Researcher: Which surface does the binder cover? The target is a nitroreductase family deazaflavin-dependent oxidoreductase from a Chloroflexota bacterium.

Target sequence: MANSVAPTRAHDRRAPIARVFGPLARLFNPLAVRLAGSRYVPLWAIIRHRGRRSGRLYATPVAIAHTADALIVPLPFGADADWCRNVLAAGGCVVRWMGSEHQMIEPEIIEDSALPAFAAWERSALSALGIRRFLRVRFAPSSLPTL

Starting minibinder, 74 residues: EEEEEFSDDDAKLNMLFQLMFLQIIAELAKRGIISKEEAKELMEELEKSVVKKYRKAFVKIVKEVMEEIEEAQQ

This is the structural model for those sequences.
Amino acid sequence: MANSVAPTRAHDRRAPIARVFGPLARLFNPLAVRLAGSRYVPLWAIIRHRGRRSGRLYATPVAIAHTADALIVPLPFGADADWCRNVLAAGGCVVRWMGSEHQMIEPEIIEDSALPAFAAWERSALSALGIRRFLRVRFAPSSLPTL
Amino acid sequence: EEEEEFSDDDAKLNMLFQLMFLQIIAELAKRGIISKEEAKELMEELEKSVVKKYRKAFVKIVKEVMEEIEEAQQ
């Protein structure tokens, strides 16, 4: 006798990793983590941030654009995302970008002023995703004492 | 027909990762590590993984990126 009761939920908590990342994710997942923030992938970075309650360190891969003095990070899930709130609460973060660790300061939410830092196809992607807000983080000054 | 949909956040995450892979493929093609034809084939595989909500936008973006690759080869 077959039990006809089916799960009432139409969605699992999260889609399987292969559906979210695509068929290449299984081959590139460990490599993608190593490549993000490397000098070979200048439009990917890793933001390190500390949980406000837990004190745990987290690493979040993000797309970025850069200016002479800042990184600009699209906020596809808004400024209320935990990683973004952690960076704002700490007044900064460490970012792995171009193979180096960078102390970032003066986090600020910005909007359309971010757009010139992005290529045309990137702006098309931002529009399609409805992304209107960005986190700007400035590079700390060359803060090592200069003599 | 009724299809199971991603949550809005999962759909965005899916699109974001396909765009990140797209960017990597484009860089490999611009550097000559893979051919333009290989890049196009890989981008078409990514299209199959894009959720329905974003598929038209993704196809348009692929065309824009392929034009960028073509110009880099000129």

Modeller: A largely hydrophobic one. The binder's first helix lies across the target's Trp44, Pro76, Phe77 and Leu129, while its third meets the target helix bearing Trp121, Ser124 and Ala125. Every structure and effect on binding here is a computational prediction, not a measurement.

Researcher: Taking the starting design as the current lead, what would you expect from E5H+L13W?

Modeller: Roughly unchanged predicted binding. Position 5 stays off the target. Binder Trp13 keeps leucine's contact with target Phe77 but loses Val20, so the extra bulk seems to buy nothing. The lead stands.

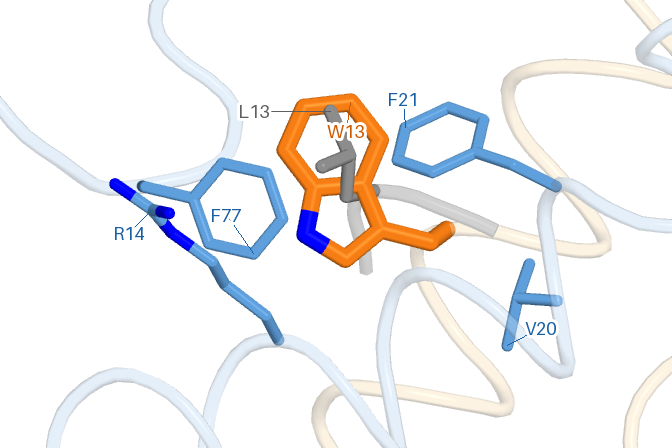
L13W near target Val20 and Phe77, with the old side chain gray, the new one orange and target residues blue. Here and below, any dashes link polar atoms that lie close in one sampled model; the text counts only contacts that most of the models share.

Researcher: N14D+Y54L: gain, loss or wash?

Modeller: A predicted loss. Binder Tyr54 rests on target Leu129, whereas the shorter leucine only grazes it and Ala128. Asp14 gives up a faint contact with target Val20, and the binder repositions. Either swap could be responsible.

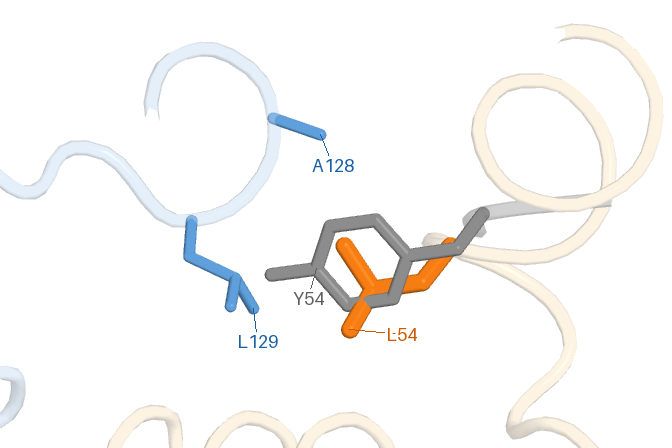
Y54L beside target Ala128 and Leu129.

Researcher: Does I61A+V65L retain, exceed or fall short of the lead's binding?

Modeller: It is predicted to fall short. Binder Ile61 covers target Ser124 and Ala125, but alanine meets Trp121 instead. Position 65 touches that tryptophan either way, so lost bulk at 61 is the likelier cause.

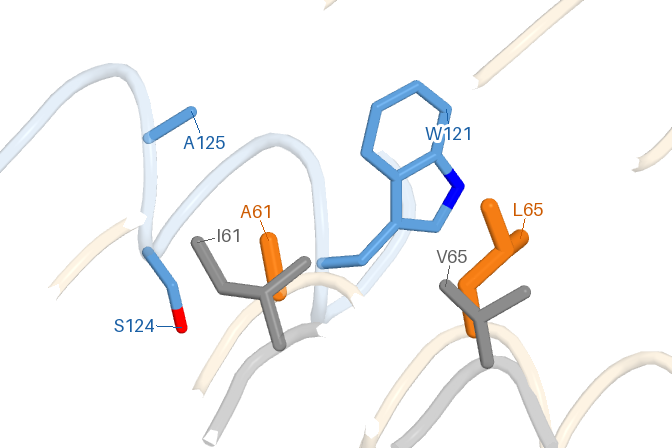
I61A+V65L with target Trp121, Ser124 and Ala125.

Researcher: Does the K12A+F17V variant bind more tightly?

Modeller: No, far less tightly in the prediction, with no reliable placement. Binder Lys12 hydrogen-bonds to the backbone of target Pro76 and lies against Phe77 and Leu129, while binder Phe17 meets target Phe21. Shortening both probably removes too much support.

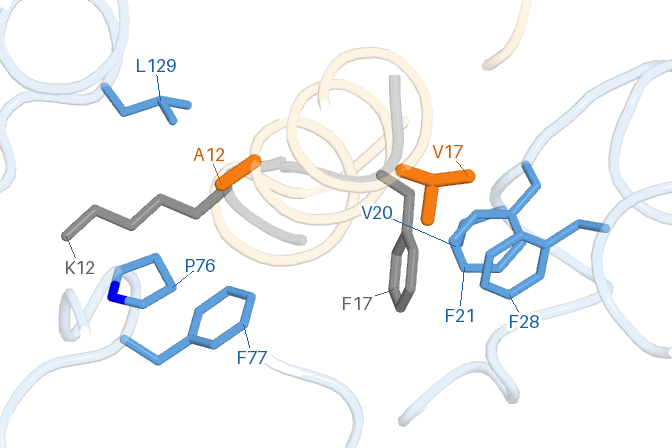
K12A+F17V with target Phe21, Pro76, Phe77 and Leu129.

Researcher: Tighter or looser after K12Q+L16Q?

Modeller: Looser, as modelled. Binder Gln12 hydrogen-bonds to the target backbone at Leu129 instead of Pro76. Leu16 was nestled against target Pro76, Phe77 and Leu129, where glutamine makes only glancing contacts. A polar amide probably suits this greasy patch poorly.

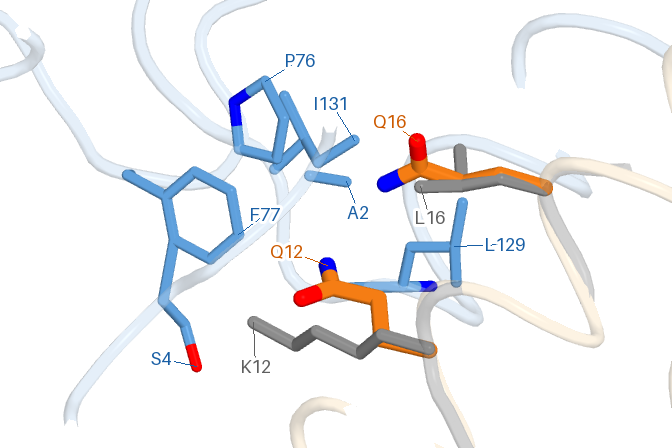
K12Q+L16Q near target Pro76, Phe77 and Leu129, with the old binder overlaid on the new pose.

Researcher: What would you expect from L16H+F17Q?

Modeller: Expect weaker binding. Binder His16 keeps only target Pro76, and Gln17 leaves target Phe21 to brush Asn29 as the binder moves. Both swaps make hydrophobic positions more polar, plausibly at a cost.

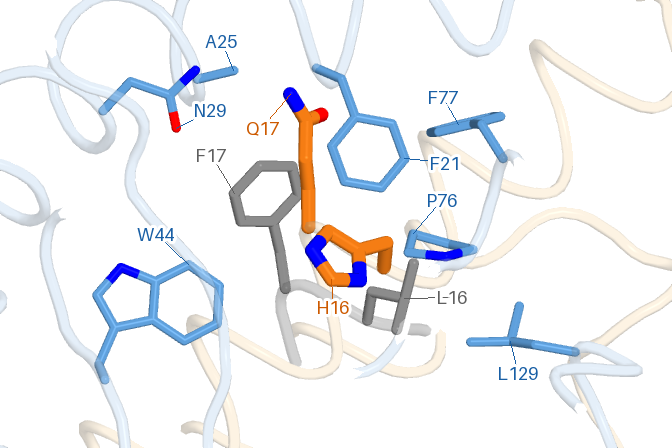
L16H+F17Q with target Phe21, Asn29, Pro76 and Phe77.

Researcher: Is E4M+E64G a gain, a loss or a wash?

Modeller: A computed loss. Binder Met4 gains target Arg19, and binder Phe21 reaches target Ala25. But Gly64 loses glutamate's hydrogen bond to target Ser124, and glycine may also loosen the binder's helix.

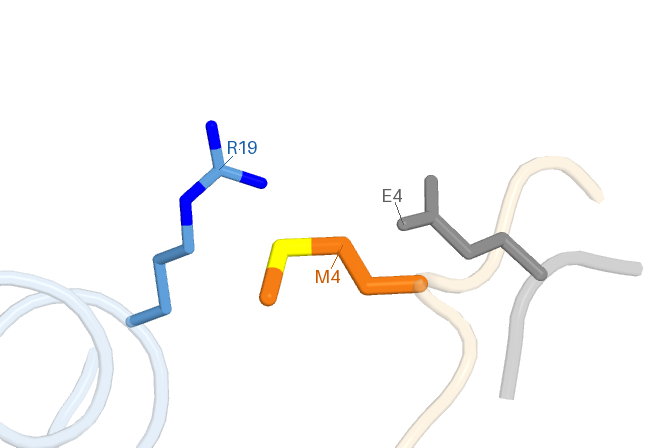
E4M near target Arg19, with the old binder overlaid on the new pose.

Researcher: How does I24V+Y54L compare with the current lead?

Modeller: Its predicted binding falls short. Binder Val24 no longer reaches target Trp44, and Leu54 again only skims Ala128 and Leu129. A new hydrogen bond from binder Lys12 to the backbone of target Leu129 apparently cannot compensate.

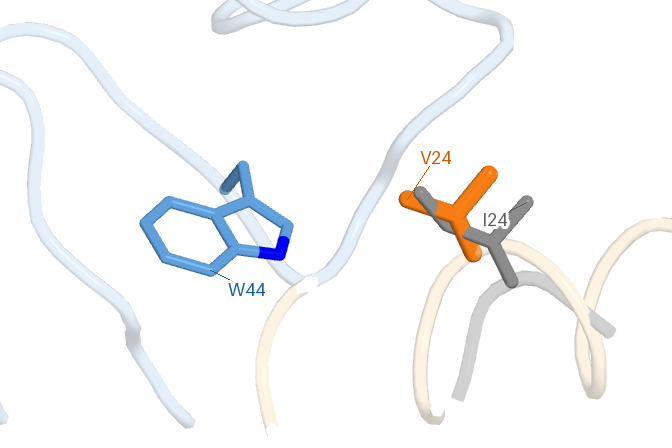
I24V beside target Trp44.

Researcher: Does L13Y+Y54D bind more tightly?

Modeller: No, it is predicted to bind much less tightly and cannot be placed with confidence. Binder Leu13 met target Val20 and Phe77, and Tyr54 covered Leu129. Since tryptophan was tolerated at 13, I suspect the charged Asp54 beside that hydrophobic leucine, though the pair leaves this unproven.

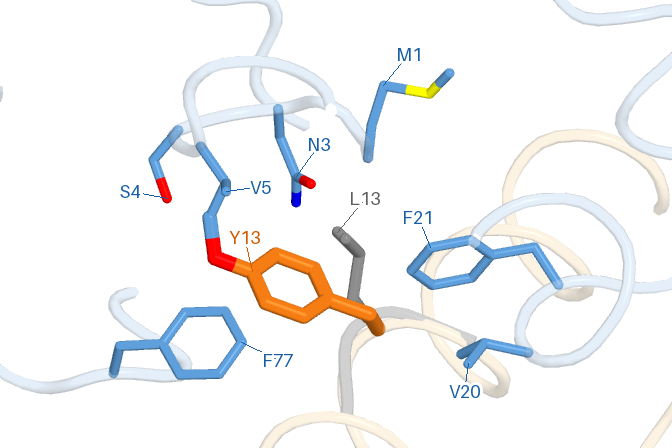
L13Y near target Val20, Phe21 and Phe77.

Researcher: And E4L+Q23E, tighter or looser?

Modeller: Predicted looser. Binder Glu23 gains hydrogen bonds to target Trp44 and the Leu43 backbone, but loses glutamine's contact with Trp121. Leu4 merely brushes target Asp12 and Arg14. Stripping water from a carboxylate may cost more than those bonds repay.

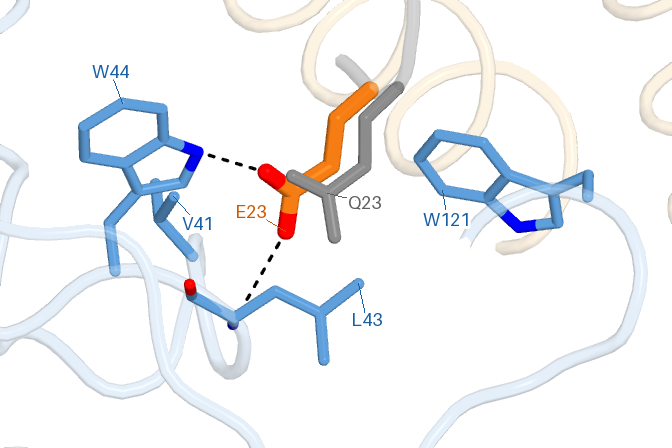
Q23E with target Leu43, Trp44 and Trp121.

Researcher: What should I expect from F17M+E64D?

Modeller: Expect about the same binding, so the lead stays. Binder Met17 preserves the hydrophobic contact with target Phe21. The shorter Asp64 loses the bond to target Ser124, but the binder resettles, bringing its Phe21 onto target Ala25 and its Ile24 onto Ala32, which may compensate.

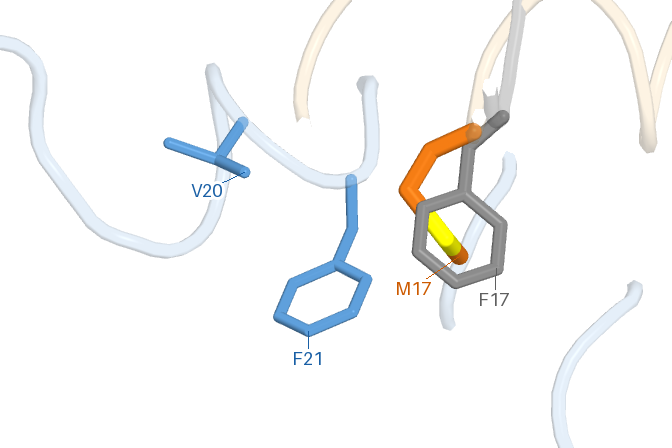
F17M beside target Val20 and Phe21.

Researcher: Gain, loss or wash for I24D+A57V?

Modeller: A large predicted loss, with no dependable binding arrangement. Binder Ile24 leaned on target Trp44, probably a poor neighbour for aspartate's charge. Ala57 lay just by target Ala128, so valine might also crowd that spot.

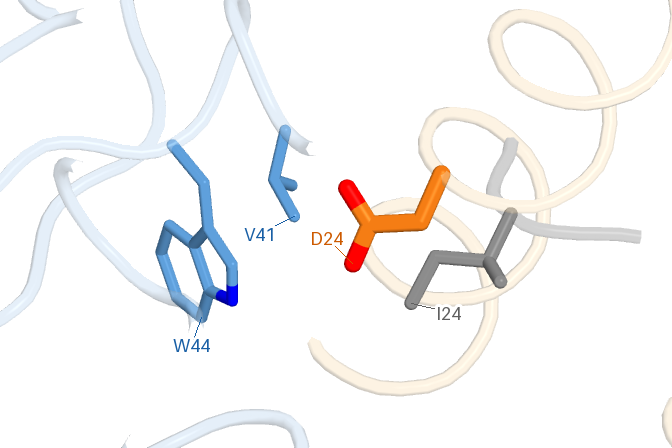
I24D near target Val41 and Trp44.

Researcher: Does E64R+V65I match the lead, exceed it or fall short?

Modeller: It falls short in the prediction. Binder Arg64 lies against target Trp121 in place of glutamate's hydrogen bond to Ser124. Ile65 keeps valine's contact with Trp121, so the arginine is the likelier culprit.

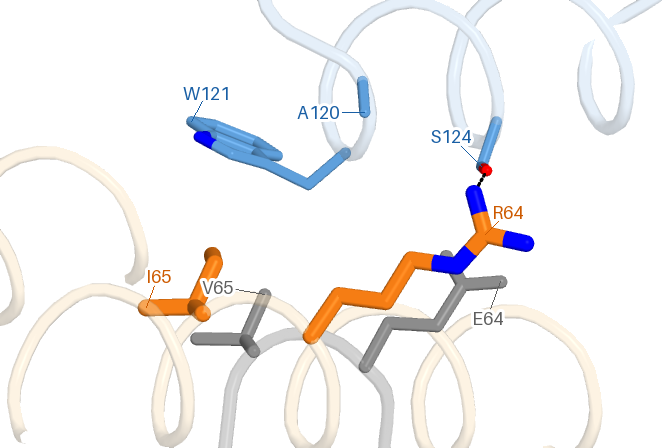
E64R+V65I with target Ala120, Trp121 and Ser124.

Researcher: Does E1S+S49Q bind more tightly?

Modeller: Yes, it is predicted to, and it becomes the current lead. Position 1 stays clear of the target. On the binder's second helix, Ser49 had no lasting contact, while the longer glutamine reaches target Pro23 and Leu24. That added surface is the likely benefit.

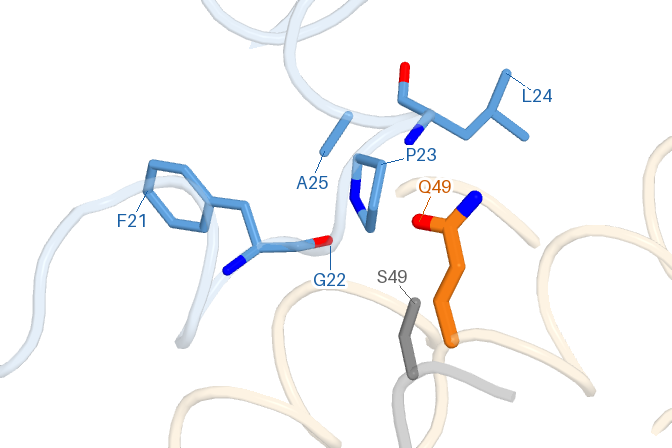
S49Q near target Pro23 and Leu24.

Researcher: Tighter or looser with M15F+M20F added?

Modeller: Tighter, as computed, so both swaps carry forward. Binder Met20 touched only target Trp44, but Phe20 also meets Phe28, Ala32, Ala36 and Val41, apparently filling a hydrophobic hollow. Phe15 keeps target Leu129 and adds Ala128. The binder adjusts, its Glu68 hydrogen-bonding to target Trp121 while its Phe6 leaves target Arg19. Position 20 changes most, but neither swap is isolated.

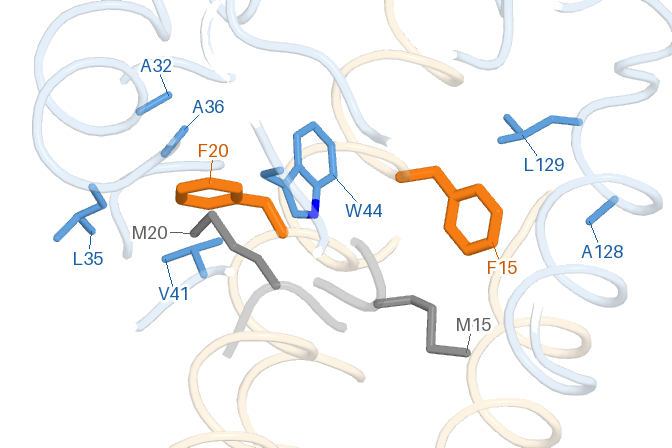
M15F+M20F with target Ala32, Ala36, Val41, Trp44, Ala128 and Leu129.

Researcher: What would you expect from K12M+I33L?

Modeller: Expect weaker binding. Binder Met12 fits against target Pro76, Phe77 and Leu129, but cannot donate lysine's hydrogen bond to the Pro76 backbone. Position 33 stays off the target. The binder also slips, parting its Leu16 from target Phe77 and its Phe20 from Ala36.

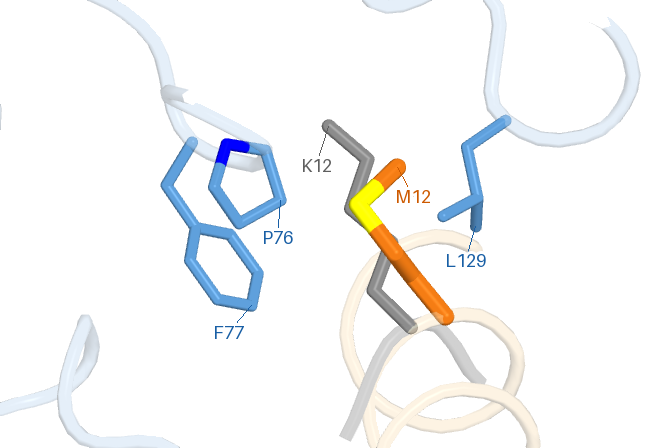
K12M with target Pro76, Phe77 and Leu129.

Researcher: I33E+E64R: gain, loss or wash?

Modeller: A large computed loss, which the contacts don't explain. Binder Arg64 keeps glutamate's contact with target Trp121 and a hydrogen bond to Ser124, and Glu33 just grazes target Tyr40. Perhaps Ile33 supports the binder's own fold.

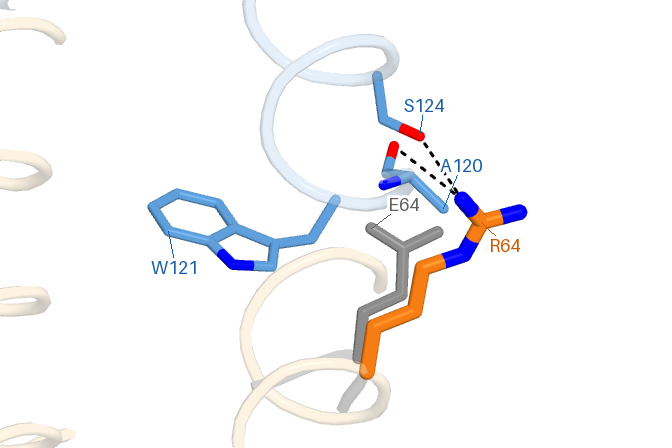
E64R beside target Trp121 and Ser124.

Researcher: Where does L19A+F21R stand against the current lead?

Modeller: It is predicted to fall short. Binder Ala19 loses leucine's light contacts with target Trp44, Trp121 and Ala125, and position 21 has no persistent partner before or after. The effect may be indirect: the binder moves, and its Lys12, Phe15 and Glu27 leave target Leu129, Ala128 and Pro42 respectively.

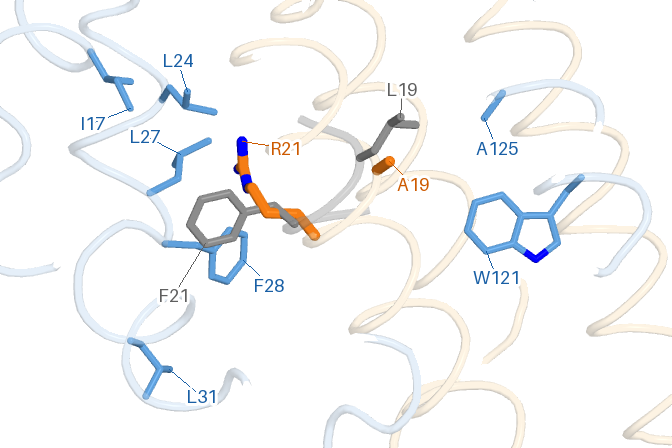
L19A+F21R near target Leu24, Phe28, Trp121 and Ala125.

Researcher: Does L19F+E64D bind more tightly?

Modeller: No, far less tightly, as modelled. Binder Phe19 presses on target Trp121, Glu122 and Ala125, while Asp64 loses the Ser124 bond. The binder is displaced, its Gln23 leaving target Val41 and Trp44. The ring may act as a wedge, though E64D, tolerated in an earlier pairing, could matter here.

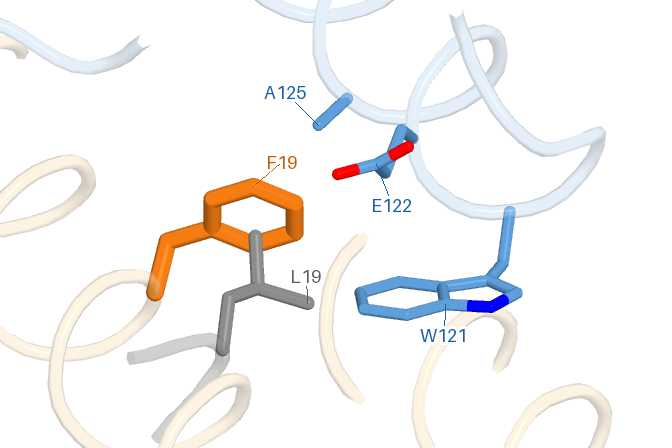
L19F with target Trp121, Glu122 and Ala125.

Researcher: Which design is best overall?

Modeller: The one carrying E1S+M15F+M20F+S49Q, with a confidently modelled interface and far better predicted binding than the start.

Final sequence: SEEEEFSDDDAKLNFLFQLFFLQIIAELAKRGIISKEEAKELMEELEKQVVKKYRKAFVKIVKEVMEEIEEAQQ

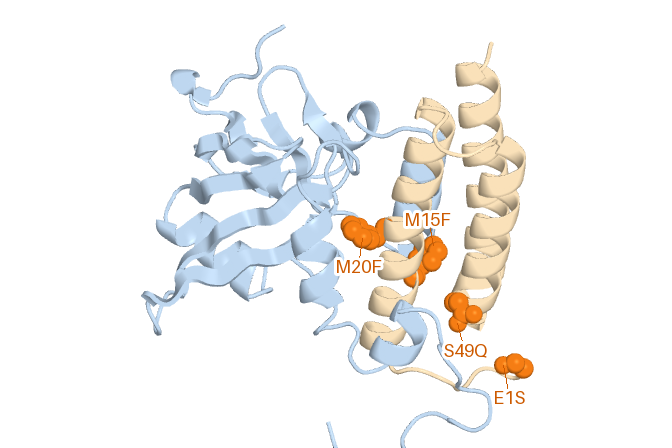
The final complex, with the target pale blue, the binder pale orange and side chains that differ from the start as orange spheres.

Researcher: So what does this target want from a binder?

Modeller: The predictions favor broad hydrophobic coverage, although paired swaps make individual preferences inferences. On the binder's first helix, they favor phenylalanine at 20 for the hollow by target Trp44, phenylalanine at 15 over Ala128 and Leu129, and leucine at 16 against Pro76 and Phe77. Binder positions 13, 17 and 24 suit sizeable hydrophobic side chains, and 19 suits leucine. On the third helix, Tyr54, Ile61 and Val65 cover the target from Trp121 to Leu129.

The favored polar residues are binder Lys12, bonding to the target's Pro76 backbone, Glu64 at target Ser124, and neutral Gln23 by target Leu43 and Trp44. Gln49 arrived with a predicted gain, though it is not among the final design's steady contacts.

The predictions argue against polar groups at binder position 16, negative charge at 23, 24 or 54, glycine or arginine at 64, and shrinking the hydrophobic anchors. They also discourage added bulk at 19, where a closer local fit came with lost contacts elsewhere.